# Shaping a minibinder against a bacterial VOC family protein

The target is a bacterial protein of the VOC family, possibly a single domain of it.

Target sequence: MFDNRKRYLKRGDTMLKSTVPYLFFNGQCKDALAFYSKVLNGEIKDTMTYGEANESVADDPNRIIHAQLEVDGNLFMLSDIPKDDDTMLQDRNVYICFRI

The site combines a largely hydrophobic helical stretch around Phe35, Tyr36 and Val39, strands carrying Leu23, Phe25 and Phe76, and neighbouring loops. The binder has 70 residues and meets it with two helices.

Starting binder: SEEEIREQIRKYIKQYKQLVKDFEKILRKLDEMLEDDDSDDRETIEKLRRIAKLELKGFKATLDYLQSLQ

Predicted structure:
Amino acid sequence: MFDNRKRYLKRGDTMLKSTVPYLFFNGQCKDALAFYSKVLNGEIKDTMTYGEANESVADDPNRIIHAQLEVDGNLFMLSDIPKDDDTMLQDRNVYICFRI
Amino acid sequence: SEEEIREQIRKYIKQYKQLVKDFEKILRKLDEMLEDDDSDDRETIEKLRRIAKLELKGFKATLDYLQSLQ
Repeated sequence: MFDNRKRYLKRGDTMLKSTVPYLFFNGQCKDALAFYSKVLNGEIKDTMTYGEANESVADDPNRIIHAQLEVDGNLFMLSDIPKDDDTMLQDRNVYICFRI
Repeated sequence: SEEEIREQIRKYIKQYKQLVKDFEKILRKLDEMLEDDDSDDRETIEKLRRIAKLELKGFKATLDYLQSLQ
């Protein structure tokens, strides 16, 4: 889901159990993880690069394919887009993951 | 049940109010760092500031939507 306005919350027969913000970066994910965890007293839970995942799509294998940050019991997911493209995130860089 | 859905929406509103406060704090810290003319990391700090502004905008939009469901 790429347009977070359409996917923030849907009403239906199934109650949503949780939402987790997914934050996207263009190569700055590692810097953001360090800074956000320091300022917010968060805990970095997980980190995996594209190289560690054997995903060859990334321009730089050190880009982060997935990371998690926990702040006061609330979870964030973070990731770099695989290719350097400053135009992809100009309008939106947050998506909401829904769990049932 | 509809009450379970309403309670879950209240929990999300609380979550997103805190996210807004957290990212307002993030932006204040980045602004403070940019006031330091001697920063070696200025370009990185400016990039993080632009990114954090978009993140905050997204959280505020989510909060506005959730509040509209009440």

All structures here, and all verdicts on whether a change strengthens, weakens or preserves binding, come from computation rather than measurement. Each trial alters the reference, the best design so far, initially the starting binder. Headings name binder residues.

## Trial 1: glutamate 4 to glutamine, isoleucine 9 to valine, isoleucine 26 to methionine

In the first helix, Glu4 has no steady contact, Ile9 grazes target Leu9, and Ile26 sits against target Phe35, Tyr36, Val39 and Leu40. What would you expect from these changes?

Result: Expect much weaker binding. Met26 keeps the same partners, while Gln4 and Val9 make no steady contact. Flexible methionine may fit less snugly than branched isoleucine, but no change is isolated.

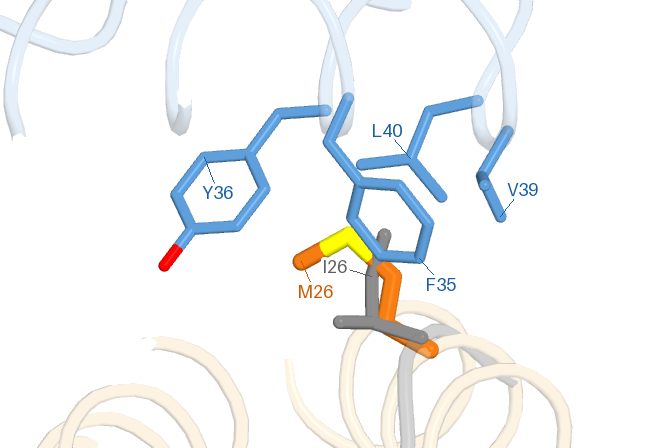
Isoleucine 26 to methionine beside target Phe35, Tyr36, Val39 and Leu40, with the old side chain gray, the new one orange and the target blue. These views use one predicted model apiece and draw its polar contacts as dashes; some don't hold up in repeat predictions, and the text doesn't count them.

## Trial 2: leucine 30 to tyrosine

Binder Leu30 rests on target Phe35. Is the variant a stronger or weaker binder than the reference?

Result: Far weaker, by prediction. No reliable bound arrangement emerges, perhaps because a bulky, polar-tipped ring cannot fit leucine's space.

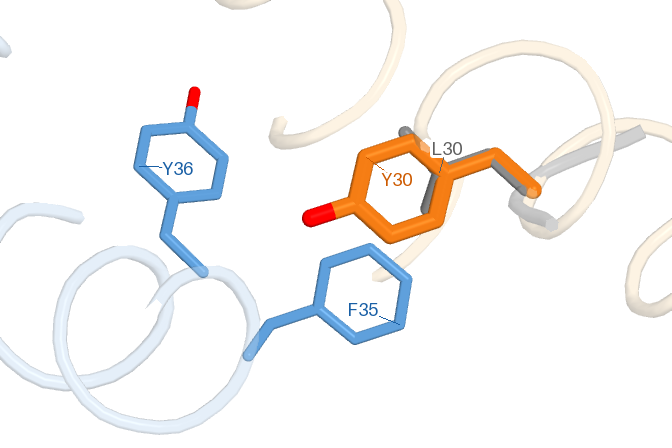
Leucine 30 to tyrosine, overlaid on the reference pose near target Phe35 and Tyr36.

## Trial 3: phenylalanine 23 to alanine

Binder Phe23 lies against target Tyr36 and Phe76. Does this change leave affinity intact?

Result: No, predicted affinity drops sharply. Ala23 makes no steady contact and the binder sits differently, suggesting that the ring anchors it in this aromatic patch.

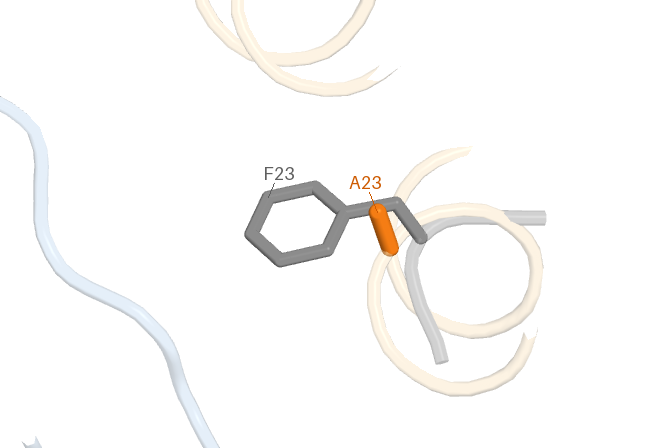
Phenylalanine 23 to alanine, with the old binder overlaid on the new pose and no target residue near enough to draw.

## Trial 4: lysine 29 to glutamate

Binder Lys29 leans on target Val39. Does reversing its charge help or hurt?

Result: It hurts predicted binding. Glu29 still touches Val39, and binder Gln8 and Gln15 gain hydrogen bonds to the target backbone, so the contacts do not explain the loss.

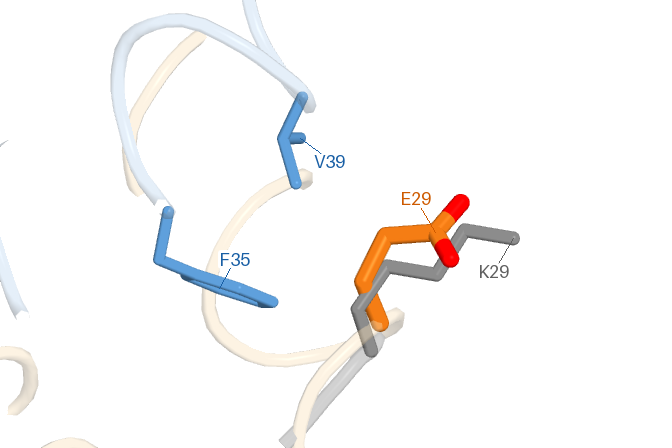
Lysine 29 to glutamate beside target Phe35 and Val39.

## Trial 5: leucine 54 to tyrosine

Leu54, in the second helix, touches target Asn93 in a loop. Does the variant hold on as well as before?

Result: No, it is predicted to hold less well. Tyr54 shifts to target Gln90 and Asp91, hydrogen bonding to the Gln90 backbone. That may not repay leaving Asn93.

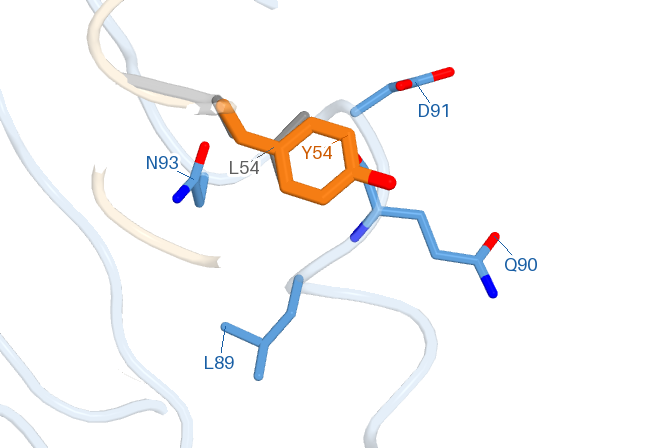
Leucine 54 to tyrosine beside target Leu89, Gln90, Asp91 and Asn93.

## Trial 6: phenylalanine 23 to arginine, lysine 29 to glutamine, leucine 30 to phenylalanine

Binder Phe23 meets target Tyr36 and Phe76, Lys29 meets Val39, and Leu30 meets Phe35. Hypothetically, would this variant be worse at gripping the target, or better?

Result: Much worse in the model, with no dependable placement. Burying a charge at 23 and crowding position 30 are both plausible causes.

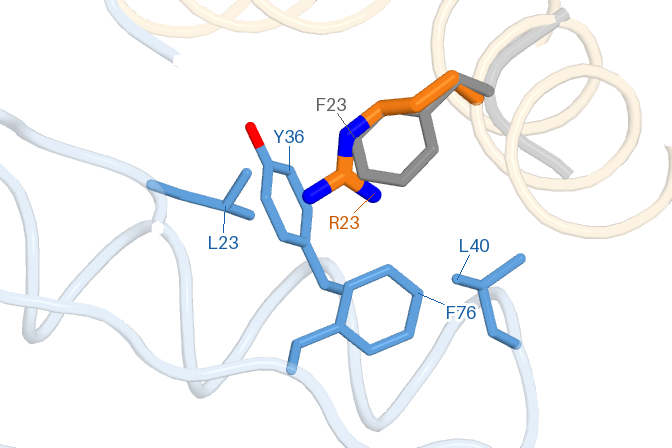
Phenylalanine 23 to arginine, overlaid on the reference pose near target Leu23, Tyr36, Leu40 and Phe76.

## Trial 7: isoleucine 51 to asparagine

Binder Ile51 touches target Phe25 and Gln28, and its backbone hydrogen bonds to Asn93. What would you expect from an amide here?

Result: Expect stronger binding. Asn51 keeps the Phe25 and Asn93 contacts and hydrogen bonds to Gln28, probably suiting this partly polar edge better. The variant becomes the reference.

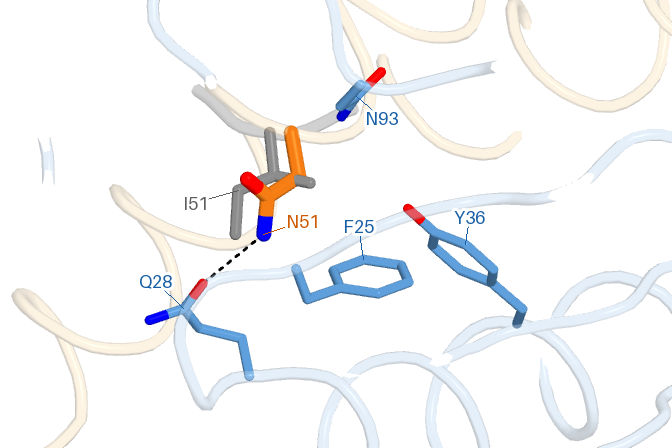
Isoleucine 51 to asparagine among target Phe25, Gln28, Tyr36 and Asn93.

## Trial 8: lysine 29 to glycine, isoleucine 45 to tyrosine, leucine 54 to lysine

Binder Lys29 touches target Val39, Ile45 has no steady partner, and Leu54 lies against target Asp91 and Asn93. Is the variant stronger or weaker?

Result: Weaker, as computed. Lys54 bonds to the target's Leu89 backbone and Tyr45 reaches target Phe35, but binder Ile26 loses Phe35 and Gly29 leaves Val39. Glycine may also loosen the helix, though the blame cannot be assigned.

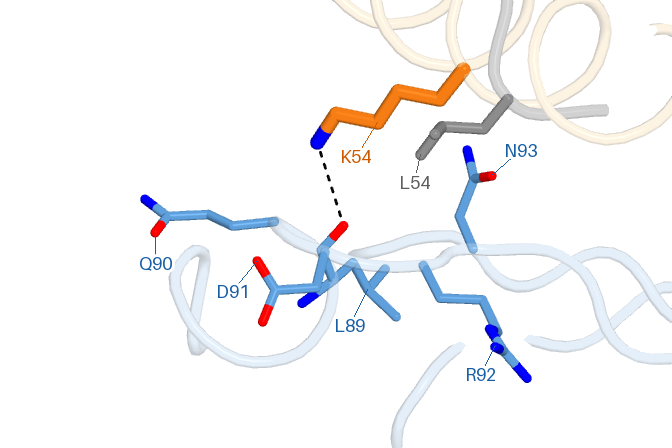
Leucine 54 to lysine along the target loop from Leu89 to Asn93.

## Trial 9: glutamine 8 to proline, lysine 57 to asparagine, tyrosine 65 to aspartate

Binder Gln8 grazes target Arg99, while Lys57 and Tyr65 lack steady contacts in the reference. Is affinity left intact?

Result: Yes, predicted affinity is about the same, and the reference stays. Pro8 brushes target Met15, and the other two remain unengaged. Their peripheral positions probably explain the tolerance, even of helix-breaking proline.

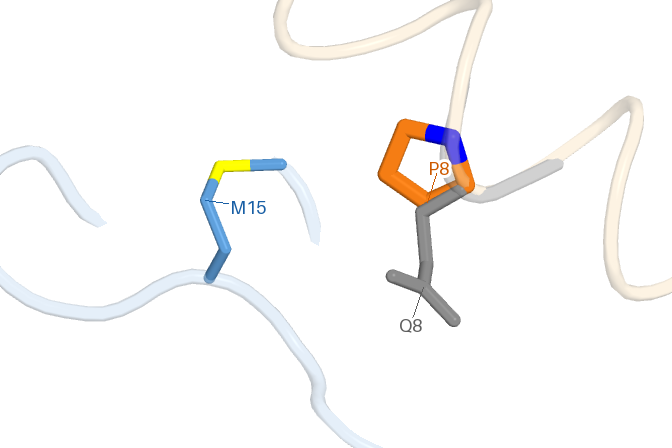
Glutamine 8 to proline near target Met15, with the old binder overlaid on the new pose.

## Trial 10: phenylalanine 23 to tyrosine, asparagine 51 to threonine, leucine 54 to isoleucine

Binder Phe23 contacts target Tyr36 and Phe76, Asn51 bonds to target Gln28, and Leu54 touches target Asp91 and Asn93. Do these changes help or hurt?

Result: They hurt predicted binding greatly, leaving no trustworthy complex. A buried hydroxyl at 23, a lost amide at 51 or extra beta-branching in the helix could each contribute.

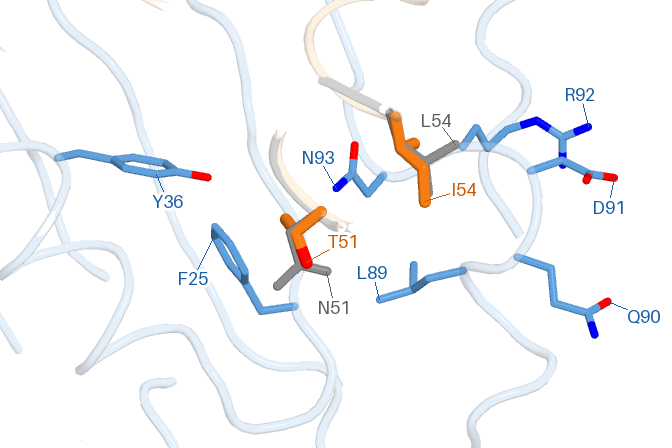
Asparagine 51 to threonine and leucine 54 to isoleucine, overlaid on the reference pose near target Phe25, Tyr36 and Leu89 to Asn93.

## Trial 11: tyrosine 12 to histidine, lysine 29 to tryptophan, asparagine 51 to leucine

Binder Tyr12 touches target Thr19 and Phe98 and bonds to the Arg99 backbone. Lys29 meets target Val39, and Asn51 bonds to target Gln28. Does the variant hold on as well?

Result: No, its modelled hold is far weaker. His12 moves to target Tyr8 and Leu16, Trp29 adds target Phe35, and Leu51 cannot make the Gln28 bond. The lost hydrogen bonds may outweigh the added packing.

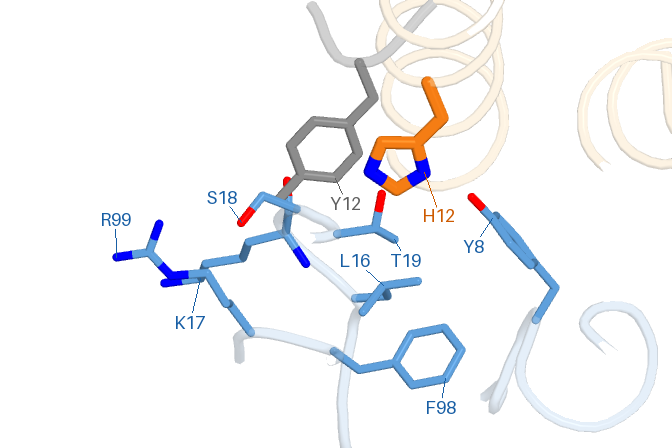
Tyrosine 12 to histidine near target Tyr8, Leu16, Thr19, Phe98 and Arg99.

## Trial 12: leucine 19 to phenylalanine, leucine 54 to lysine, glutamate 55 to glutamine

Binder Leu19 touches target Phe76, and Leu54 touches target Asp91 and Asn93. Glu55 lies against target Leu23, Tyr36 and Asn93, bonding to Tyr36. Would this variant be a worse binder or a better one?

Result: Better, by prediction, and all three changes enter the reference. Phe19 spreads across target Pro21, Asn74 and Phe76. Lys54 bonds to the backbone of target Leu89 and Gln90, while Gln55 keeps glutamate's contacts without its charge. Any of these could contribute.

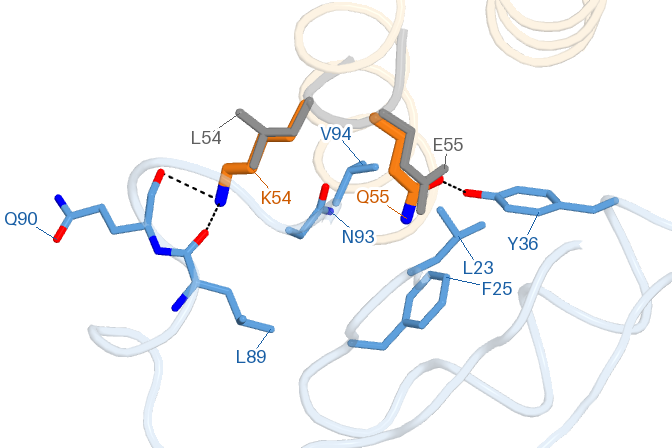
Glutamate 55 to glutamine and leucine 54 to lysine near target Leu23, Tyr36, Leu89, Gln90 and Asn93.

## Trial 13: phenylalanine 19 to leucine, isoleucine 26 to valine, leucine 48 to valine

Binder Phe19 covers target Pro21, Asn74 and Phe76. Ile26 meets target Phe35, Tyr36, Val39 and Leu40, and Leu48 meets target Asp31, Ala32 and Phe35. What would you expect from smaller side chains?

Result: Expect weaker binding. Val26 keeps its partners, but Leu19 retains only Phe76 and Val48 loses Phe35, suggesting that shorter reach is costly at 19, 48 or both.

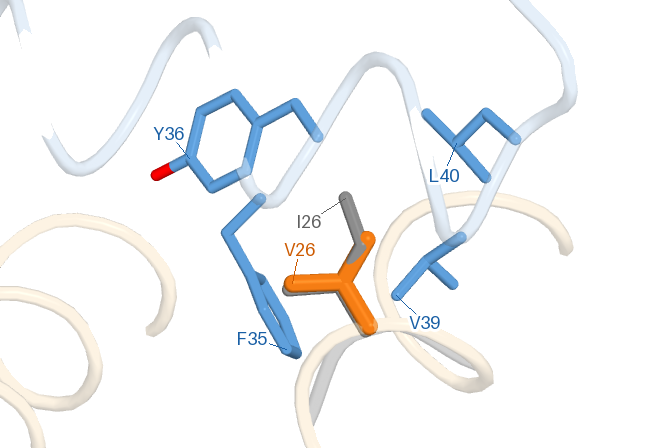
Isoleucine 26 to valine beside target Phe35, Tyr36, Val39 and Leu40.

## Trial 14: phenylalanine 19 to tyrosine, isoleucine 26 to valine, lysine 54 to methionine

Binder Phe19 and Ile26 start with the contacts just described, and Lys54 bonds to the backbone of target Leu89 and Gln90. Is the variant stronger or weaker?

Result: Neither; it is predicted to be on par, and the reference stays. Tyr19 and Val26 keep their partners, while Met54 trades hydrogen bonds for packing on target Gln90, Arg92 and Asn93. Valine at 26 thus seems an unlikely culprit in trial 13, and lysine's bonds look replaceable.

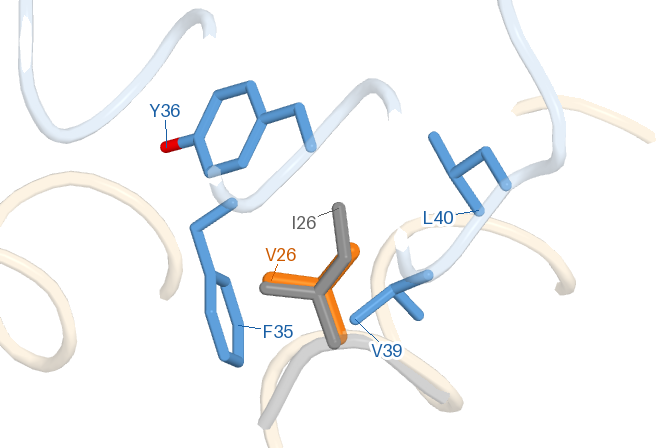
Isoleucine 26 to valine against target Phe35, Tyr36, Val39 and Leu40.

## Trial 15: isoleucine 9 to serine, lysine 47 to tryptophan, lysine 54 to asparagine

Binder Ile9 has no steady partner, Lys47 touches target Gln28, and Lys54 engages target Leu89, Gln90 and Asn93. Is affinity left intact?

Result: No, computed affinity drops. Ser9 stays unengaged and Trp47 adds target Asp86, but Asn54 keeps only the Gln90 backbone bond. It may be too short to span the loop, although the other changes could matter.

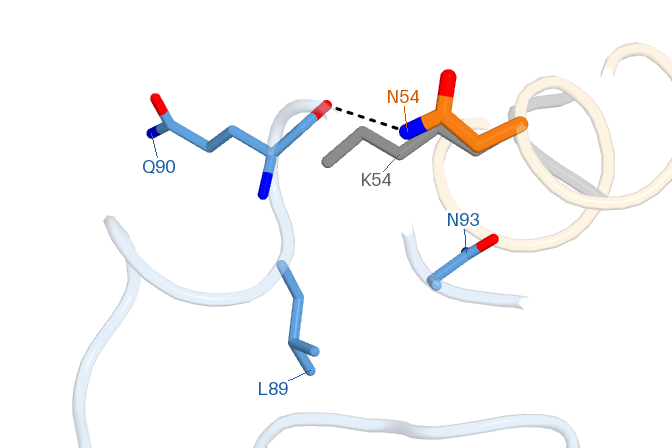
Lysine 54 to asparagine near target Leu89, Gln90 and Asn93.

## Trial 16: isoleucine 26 to phenylalanine, leucine 30 to isoleucine, leucine 48 to threonine

All three binder residues touch target Phe35. Ile26 also meets target Tyr36, Val39 and Leu40, and Leu48 meets Asp31 and Ala32. Do these changes help or hurt?

Result: They hurt badly in the prediction. Phe26 keeps its partners, Ile30 only grazes Phe35, and Thr48 loses Asp31 and Ala32. Binder Lys25 leaves target Val39, and binder Asp22 nears the like-charged target Asp72. The reshaped cluster probably seats the helices poorly.

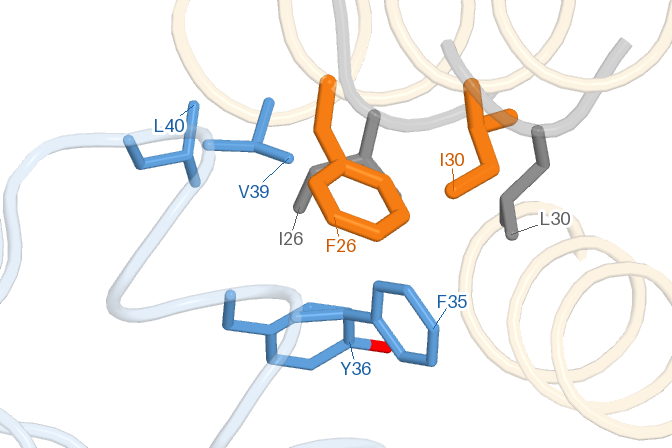
Isoleucine 26 to phenylalanine and leucine 30 to isoleucine near target Phe35, Tyr36, Val39 and Leu40.

## Trial 17: glutamine 55 to glutamate

Binder Gln55 lies against target Leu23, Tyr36 and Asn93, bonding to Tyr36. Does the variant hold on as well?

Result: No, it is expected to hold less well. Glu55 adds target Phe25, Val94 and a side-chain bond to Asn93, although binder Tyr12 and Lys54 lose bonds to the target backbone. Burying a charge among hydrophobic residues probably costs more than the new contacts return. This isolated reversal supports a role for Gln55 in trial 12.

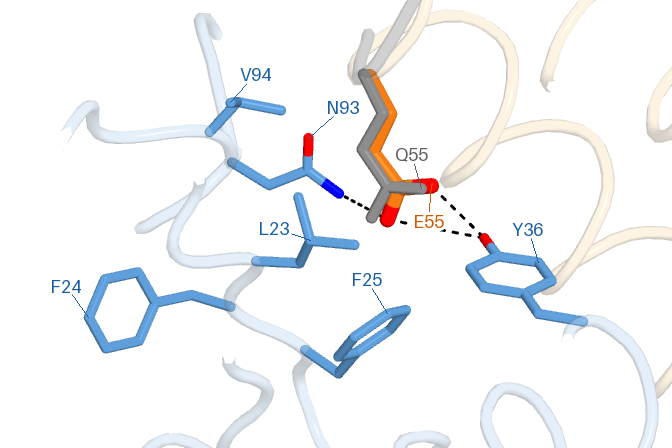
Glutamine 55 to glutamate among target Leu23, Phe25, Tyr36, Asn93 and Val94.

## Trial 18: phenylalanine 23 to leucine, leucine 30 to methionine, leucine 48 to lysine

Binder Phe23 meets target Tyr36 and Phe76, Leu30 meets Phe35, and Leu48 meets Asp31, Ala32 and Phe35. With these changes, would the binder be worse at holding the target, or better?

Result: Far worse, as modelled. Met30 keeps Phe35, but Leu23 only skims its aromatic partners and Lys48 merely brushes Asp31, despite the opposite charges. Lost hydrophobic packing is the likely cause.

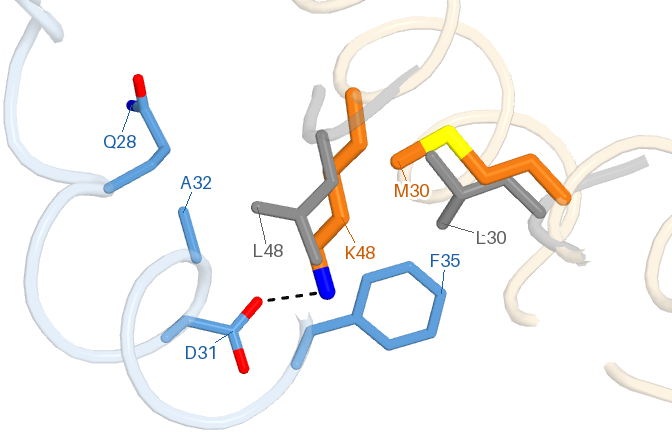
Leucine 48 to lysine and leucine 30 to methionine near target Gln28, Asp31, Ala32 and Phe35.

## Trial 19: isoleucine 9 to threonine

Binder Ile9 has no steady target contact. What would you expect from this change?

Result: Expect roughly unchanged binding, so the reference stays. Thr9 is equally unengaged, suggesting that position 9 contributed little to the losses in trials 1 and 15.

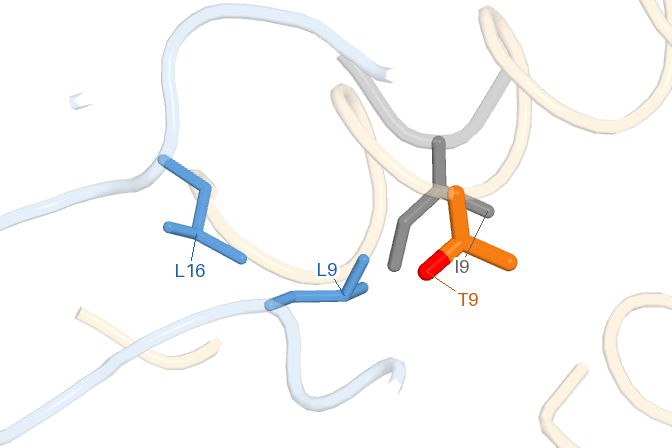
Isoleucine 9 to threonine near target Leu9 and Leu16.

## What the target wants

The best design is the reference from trial 12, carrying Phe19, Asn51, Lys54 and Gln55. Its interface is modelled with confidence, and its predicted binding is far better than the starting binder's.

Final binder: SEEEIREQIRKYIKQYKQFVKDFEKILRKLDEMLEDDDSDDRETIEKLRRNAKKQLKGFKATLDYLQSLQ

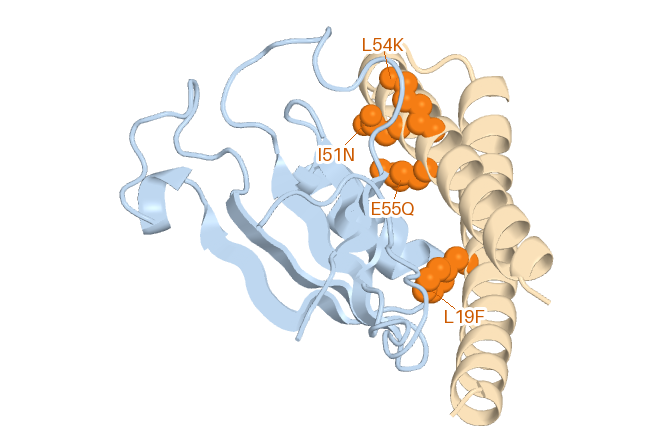
The final complex, with the target pale blue, the binder pale orange and side chains that differ from the start as orange spheres.

The predictions favor a closely fitted hydrophobic core: binder Phe23 against target Tyr36 and Phe76, an aromatic ring at 19 reaching target Pro21, and isoleucine or perhaps valine at 26 with leucines at 30 and 48 around target Phe35. Evidence for 19, 26 and 48 comes only from combined changes.

Beside that core, they favor neutral amides, with binder Asn51 bonding to target Gln28 and Gln55 to target Tyr36. A long, flexible lysine or methionine at 54 appears to suit the target loop around Gln90, and binder Tyr12 and Lys29 seem worth keeping. Binder positions 8, 9, 57 and 65 look tolerant.

The predictions argue against shrinking Phe23, placing a bulky ring at 30, or putting glutamate at 29 or 55, even when the variant gains contacts.